User: What surface of the target does this nanobody cover? The target is a putative death-on-curing protein from Bacillales.

Target sequence: MVYYLTAEEIIFLHYTIMEMYDDAEQAGIKFPDKFAWMLERPKTKLFGEEQFPSIIEKACCYYHSIATGHIFHNGNKRTALAVFVTFLDLNGYELTMTNKEAEDFTVYLAEDAKFRGNDCIQHLVRELKDYIRPIQKQKE

Starting nanobody: DVQLQASGGGSVQAGGSLRLSCVASQNISSLYTMGWYRQVPGSQRERVALITSLSTIYAGSVEGRFTISRDNAKNSIYLQMNNLKPEDSAVYYCRANNGNTYWGQGTQVTVSS

The predicted pose of the binder on its target:
Amino acid sequence: MVYYLTAEEIIFLHYTIMEMYDDAEQAGIKFPDKFAWMLERPKTKLFGEEQFPSIIEKACCYYHSIATGHIFHNGNKRTALAVFVTFLDLNGYELTMTNKEAEDFTVYLAEDAKFRGNDCIQHLVRELKDYIRPIQKQKE
Amino acid sequence: DVQLQASGGGSVQAGGSLRLSCVASQNISSLYTMGWYRQVPGSQRERVALITSLSTIYAGSVEGRFTISRDNAKNSIYLQMNNLKPEDSAVYYCRANNGNTYWGQGTQVTVSS
Repeated sequence: MVYYLTAEEIIFLHYTIMEMYDDAEQAGIKFPDKFAWMLERPKTKLFGEEQFPSIIEKACCYYHSIATGHIFHNGNKRTALAVFVTFLDLNGYELTMTNKEAEDFTVYLAEDAKFRGNDCIQHLVRELKDYIRPIQKQKE
Repeated sequence: DVQLQASGGGSVQAGGSLRLSCVASQNISSLYTMGWYRQVPGSQRERVALITSLSTIYAGSVEGRFTISRDNAKNSIYLQMNNLKPEDSAVYYCRANNGNTYWGQGTQVTVSS
């Protein structure tokens, strides 16, 4: 049902992004424990209940963890956006922001204090839900 | 902006094979996902196959019969369609995502019984 990204897929995407921006020498995982937590976060259950049951919530888990967690030596924002969009796409959704809008939002996510604390995923979902839709049909 | 050109459609008898091609206007290694969708007139587009750098995903109705592949050197993805059935008849569209969504022009596949 849900297509979760594997560690191998995220690492490959990270290195691809870093090579694309001619930054491959600064690629790689900086904090392996944070990387491992990022992989498991969208699957979080408390008392048998999924904490992030929707595709959008799960996508925001990846996006938030990578953008704010300093998981990689460099390229965290670019990797976060690429992982976010890839997860959405694999699960039948698309982000409707332009590249510029998405890049600016990623900086905002990484820097703004509202995305710290217990409800950060809910805040992120609230701001992004109107820009995430099922993959486009024949005509809108 | 990414431009996509789909080709390789045509008419075949049931049980036959076709290979679709989709050429991108920029290096496909910069695209997060690519894939094929199909549409019968009056219906919604359905996802047929997706490819990332490491993974492929197929619709259940085509799994085992269709194979998506990529060739970075030619900036192309392909859909090898084997054991074609009349219900596979549709317009096939190539799609790509790099943060934005791009669609190619359709290519018609017609499978006669």

Advisor: It covers a largely helical face, where hydrophobic side chains lie beside acidic ones, and reaches a strand and the C-terminal tail. All complexes here are computer models, and the outcomes are predictions drawn from them, not measurements. Numbering is sequential along each chain and follows no antibody scheme.

User: What does Leu54→Ile do in the binder?

Advisor: Leu54, in CDR2, rests against target Glu8 and Glu9. The replacement is predicted to be tolerated, with no gain, so the starting design remains the current lead. Isoleucine also reaches target Phe12, while binder Arg47 loses its hydrogen bond to the backbone of target Asp89; the changes may cancel.

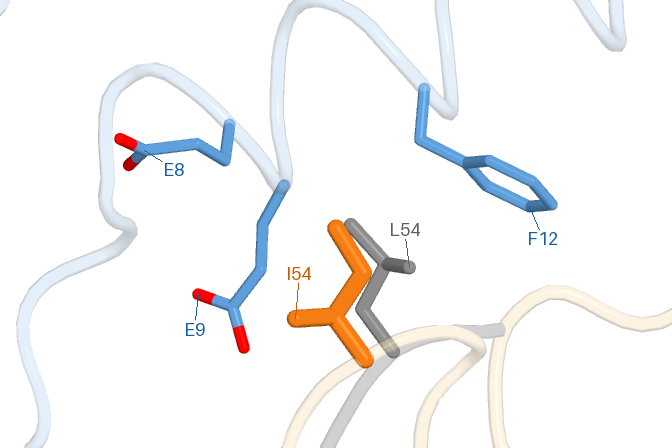
Leu54→Ile beside target Glu8, Glu9 and Phe12, with the old side chain gray, the new one orange and target residues blue. Throughout, dashed lines are the polar contacts of just the one model drawn; some don't hold up in repeat predictions, and the text doesn't count them.

User: And Thr33→Ser?

Advisor: Thr33, in CDR1, touches target Thr86 and Asp89 and hydrogen-bonds to the latter. This mutant is predicted to be severely damaging, and no reliable binding arrangement emerges. Serine retains a hydroxyl, so threonine's methyl group probably supplies packing or orients the bond.

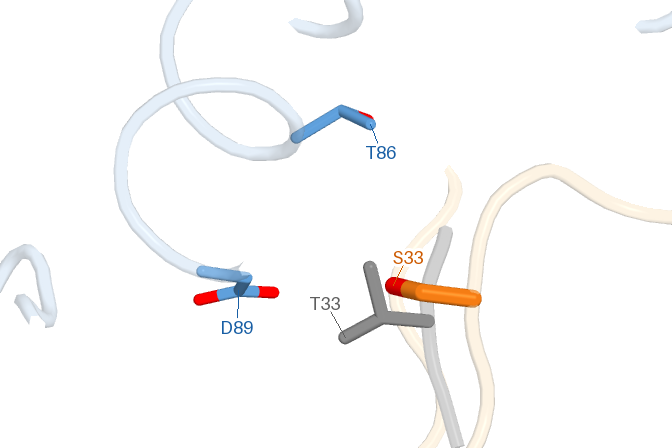
Thr33→Ser with target Thr86 and Asp89.

User: What about Leu31→Phe?

Advisor: Leu31, in CDR1, makes no consistent contact with the target. The replacement is predicted to be advantageous, and Phe31 enters the current lead. It has no steady partner either, so the contacts do not explain the gain.

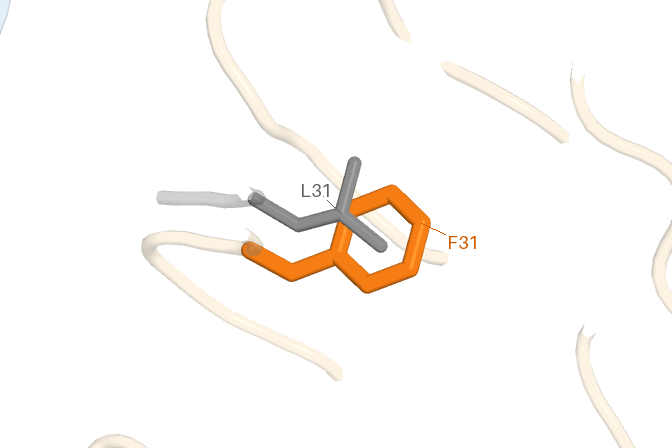
Leu31→Phe, with no target residue near enough to draw.

User: How does Asn97→Phe fare?

Advisor: Asn97, in CDR3, lies against target Asp89 and hydrogen-bonds to it. Phenylalanine is predicted to be tolerated, but is not kept. It touches target Val85 and Asp89, and the binder shifts. Gains elsewhere, including a hydrogen bond from binder Thr52 to target Glu9, may offset losses such as binder Arg95's salt bridge to target Glu94.

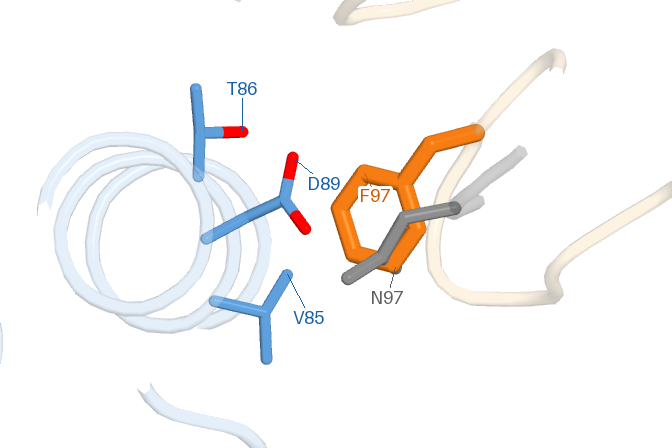
Asn97→Phe with target Val85, Thr86 and Asp89.

User: What happens with Thr101→Asp?

Advisor: Thr101, in CDR3, hydrogen-bonds to target Glu94. Aspartate is predicted to be highly damaging, leaving the binder without a dependable placement. It likely trades a hydrogen-bond donor for repulsion between carboxylates.

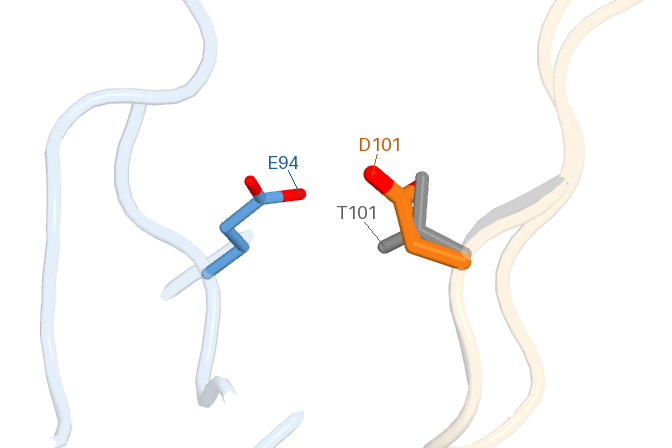
Thr101→Asp, overlaid on the earlier design's pose, with target Glu94.

User: And Thr33→Lys?

Advisor: In the current lead, binder Thr33 touches and hydrogen-bonds to target Asp89. The mutant is predicted to be severely damaging, and its complex is uncertain. Although lysine could pair with an acid, it is probably too long for this spot.

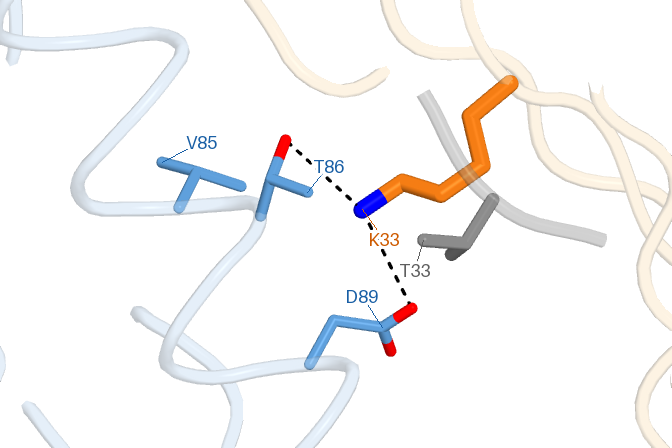
Thr33→Lys with target Val85, Thr86 and Asp89.

User: What does Tyr32→Asp do?

Advisor: Tyr32, in CDR1, sits on target Ala82 and Val85. This replacement is predicted to be very damaging, with no convincing complex. Burying a charge against that nonpolar patch is presumably costly.

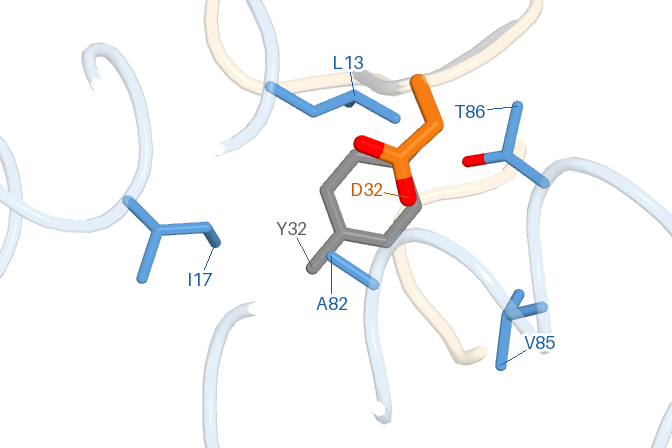
Tyr32→Asp, overlaid on the earlier pose, with target Leu13, Ile17, Ala82, Val85 and Thr86.

User: And Tyr32→Thr?

Advisor: This removes the same ring from target Ala82 and Val85. It is predicted to be damaging, though less so than aspartate, and the binder's placement is again uncertain. Threonine carries no charge but may be too short to cover the patch.

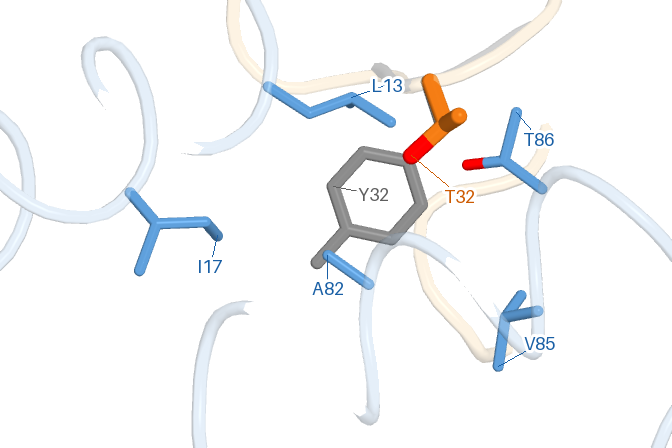
Tyr32→Thr, overlaid on the earlier pose, with target Leu13, Ile17, Ala82, Val85 and Thr86.

User: How about Ser53→Ile?

Advisor: Ser53, in CDR2, touches target Phe12. Isoleucine is predicted to be damaging. It still reaches only Phe12, while binder Leu54 loses contact with target Glu8 and binder Asn97 loses its hydrogen bond to target Asp89. Branching close to the backbone may disturb the loop's fit.

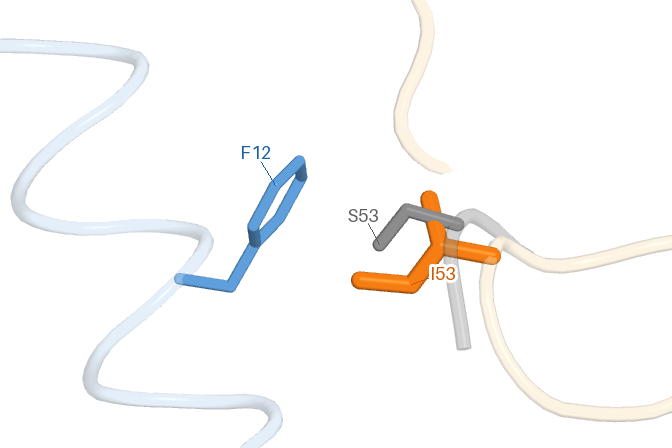
Ser53→Ile with target Phe12.

User: What comes of Arg95→Trp?

Advisor: Arg95, in CDR3, forms salt bridges with target Asp89 and Glu94 and leans on target Ile135. The mutant is predicted to be strongly damaging, and yields no trustworthy complex. A bulky, neutral ring likely cannot stand in for that charge pairing.

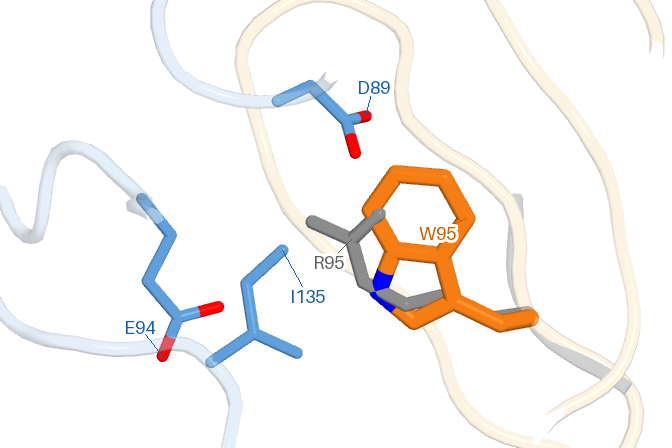
Arg95→Trp, overlaid on the earlier pose, with target Asp89, Glu94 and Ile135.

User: And Tyr32→Leu?

Advisor: Binder Tyr32 covers target Ala82 and Val85. Leucine is predicted to be tolerated, and the current lead stands. The binder shifts, with Leu32 meeting target Leu13, Thr16, Ile17 and Ala82, and contacts elsewhere rearrange. Set beside aspartate and threonine, this suggests that hydrophobic bulk matters more than the ring itself.

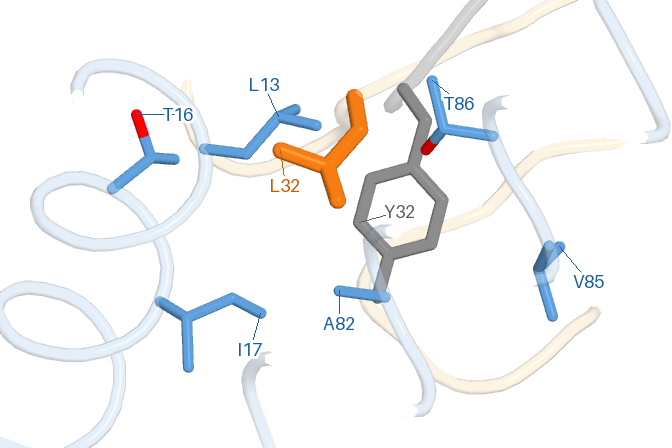
Tyr32→Leu with target Leu13, Thr16, Ile17, Ala82, Val85 and Thr86.

User: What about Gly99→Gln?

Advisor: Gly99, in CDR3, only grazes target Val85 and Asn99. The replacement is predicted to be advantageous and joins Phe31 in the current lead. Glutamine rests on target Leu81 and hydrogen-bonds to target Asn99. That added reach apparently outweighs losing binder Asn97's hydrogen bond to target Asp89.

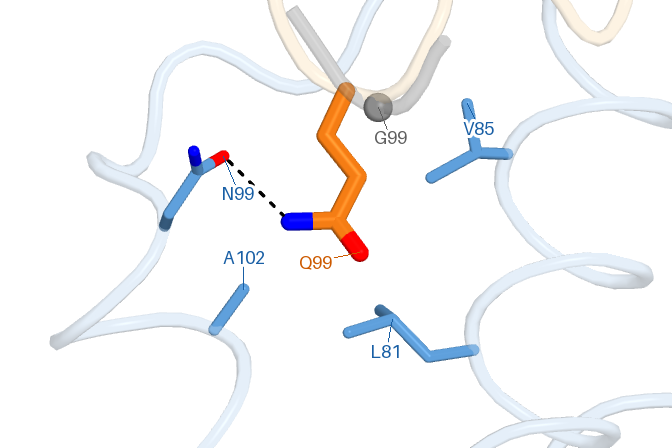
Gly99→Gln with target Leu81, Val85, Asn99 and Ala102.

User: How does Leu54→Ile fare on this background?

Advisor: Binder Leu54 now touches target Glu8, Glu9 and Phe12. Isoleucine is again predicted to be tolerated and is not carried forward. It keeps the glutamate contacts but misses Phe12, and binder Arg47 loses its bond to the backbone of target Asp89. Either isomer seems to fit adequately.

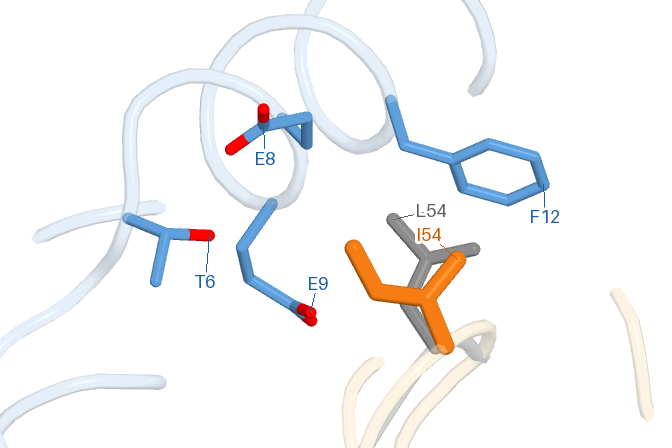
Leu54→Ile with target Thr6, Glu8, Glu9 and Phe12.

User: And Ser55→Val?

Advisor: Ser55, in CDR2, hydrogen-bonds to target Glu9. Valine is predicted to be severely damaging, and the binder cannot be placed reliably. Lacking a hydroxyl, it probably leaves the carboxylate facing nonpolar bulk.

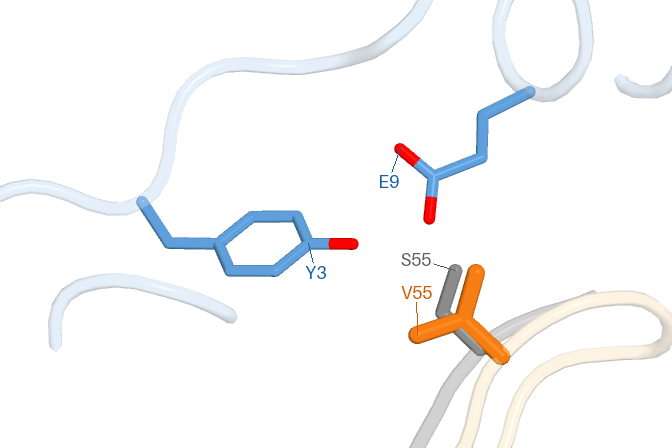
Ser55→Val with target Tyr3 and Glu9.

User: What does Thr33→Ala do?

Advisor: Binder Thr33 still touches and hydrogen-bonds to target Asp89. This mutant is predicted to be highly damaging, with no well-defined complex. Alanine cannot make that side-chain bond, and together with serine and lysine it implies that both threonine's hydroxyl and its shape matter.

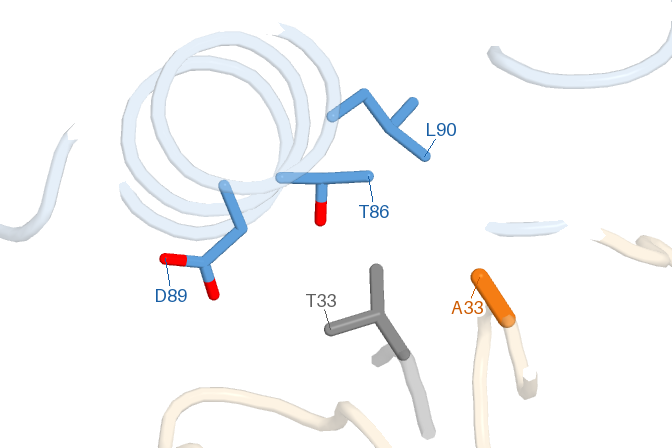
Thr33→Ala with target Thr86, Asp89 and Leu90.

User: How about Ser53→Tyr?

Advisor: Binder Ser53 contacts just Phe12 on the target. Tyrosine is predicted to be strongly advantageous and enters the current lead. It spreads across target Phe12, Leu13 and Thr16. Unlike isoleucine, it branches farther from the backbone, which plausibly lets its flat ring reach along the helix without crowding the loop.

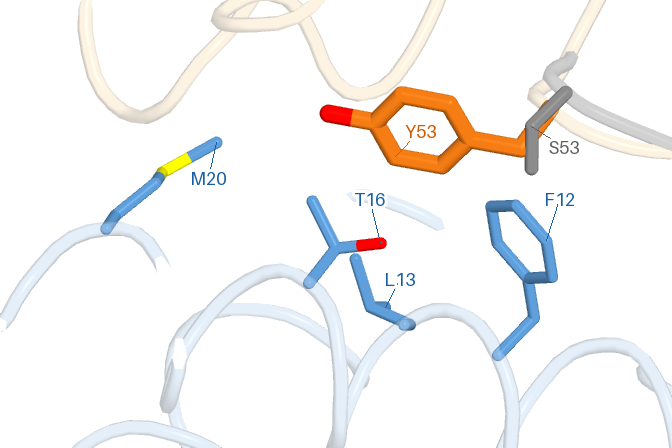
Ser53→Tyr with target Phe12, Leu13, Thr16 and Met20.

User: And Tyr58→Phe?

Advisor: Tyr58, in CDR2, has no persistent target contact. The replacement is predicted to be tolerated, leaving the current lead unchanged. Phenylalanine finds no steady partner either, so the hydroxyl seems dispensable. Binder Arg45 gains a hydrogen bond to the backbone of target Gln138, without evident benefit.

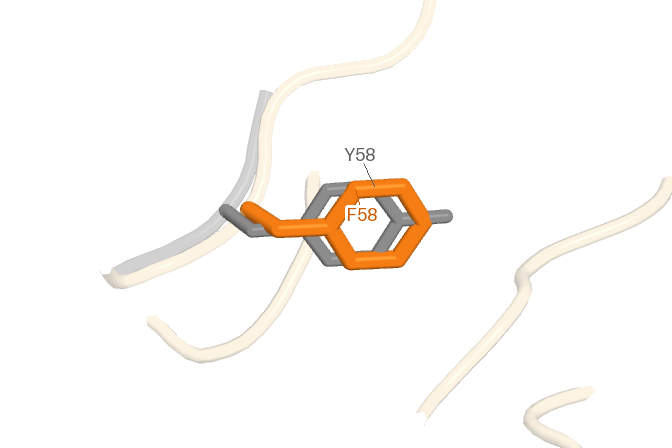
Tyr58→Phe, with no target residue near enough to draw.

User: Which design comes out best overall?

Advisor: The one carrying Leu31→Phe + Ser53→Tyr + Gly99→Gln. Together these are predicted to be strongly advantageous over the start, and the interface is modeled with confidence.

Final nanobody: DVQLQASGGGSVQAGGSLRLSCVASQNISSFYTMGWYRQVPGSQRERVALITYLSTIYAGSVEGRFTISRDNAKNSIYLQMNNLKPEDSAVYYCRANNQNTYWGQGTQVTVSS

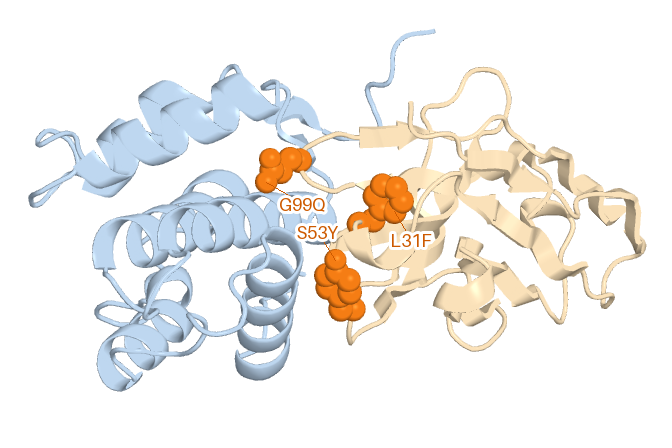
The whole final complex, target pale blue and binder pale orange, with Phe31, Tyr53 and Gln99 as orange spheres.

User: What does this target want from a binder?

Advisor: The predictions favor well-fitted partners for its acids: threonine at binder position 33 for target Asp89, arginine at 95 for target Asp89 and Glu94, and small hydroxyl-bearing residues at 55 and 101 for target Glu9 and Glu94, respectively.

They also favor covering the nonpolar helix surfaces, with tyrosine or leucine at binder position 32, tyrosine at 53, leucine or isoleucine at 54, and glutamine at 99 reaching target Leu81 and Asn99. Phenylalanine at binder position 31 helps for reasons that remain unclear.

On the binder, they argue against aspartate at 32 or 101, a short side chain at 32, isoleucine at 53, valine at 55, tryptophan at 95, and replacing Thr33, even with something as similar as serine.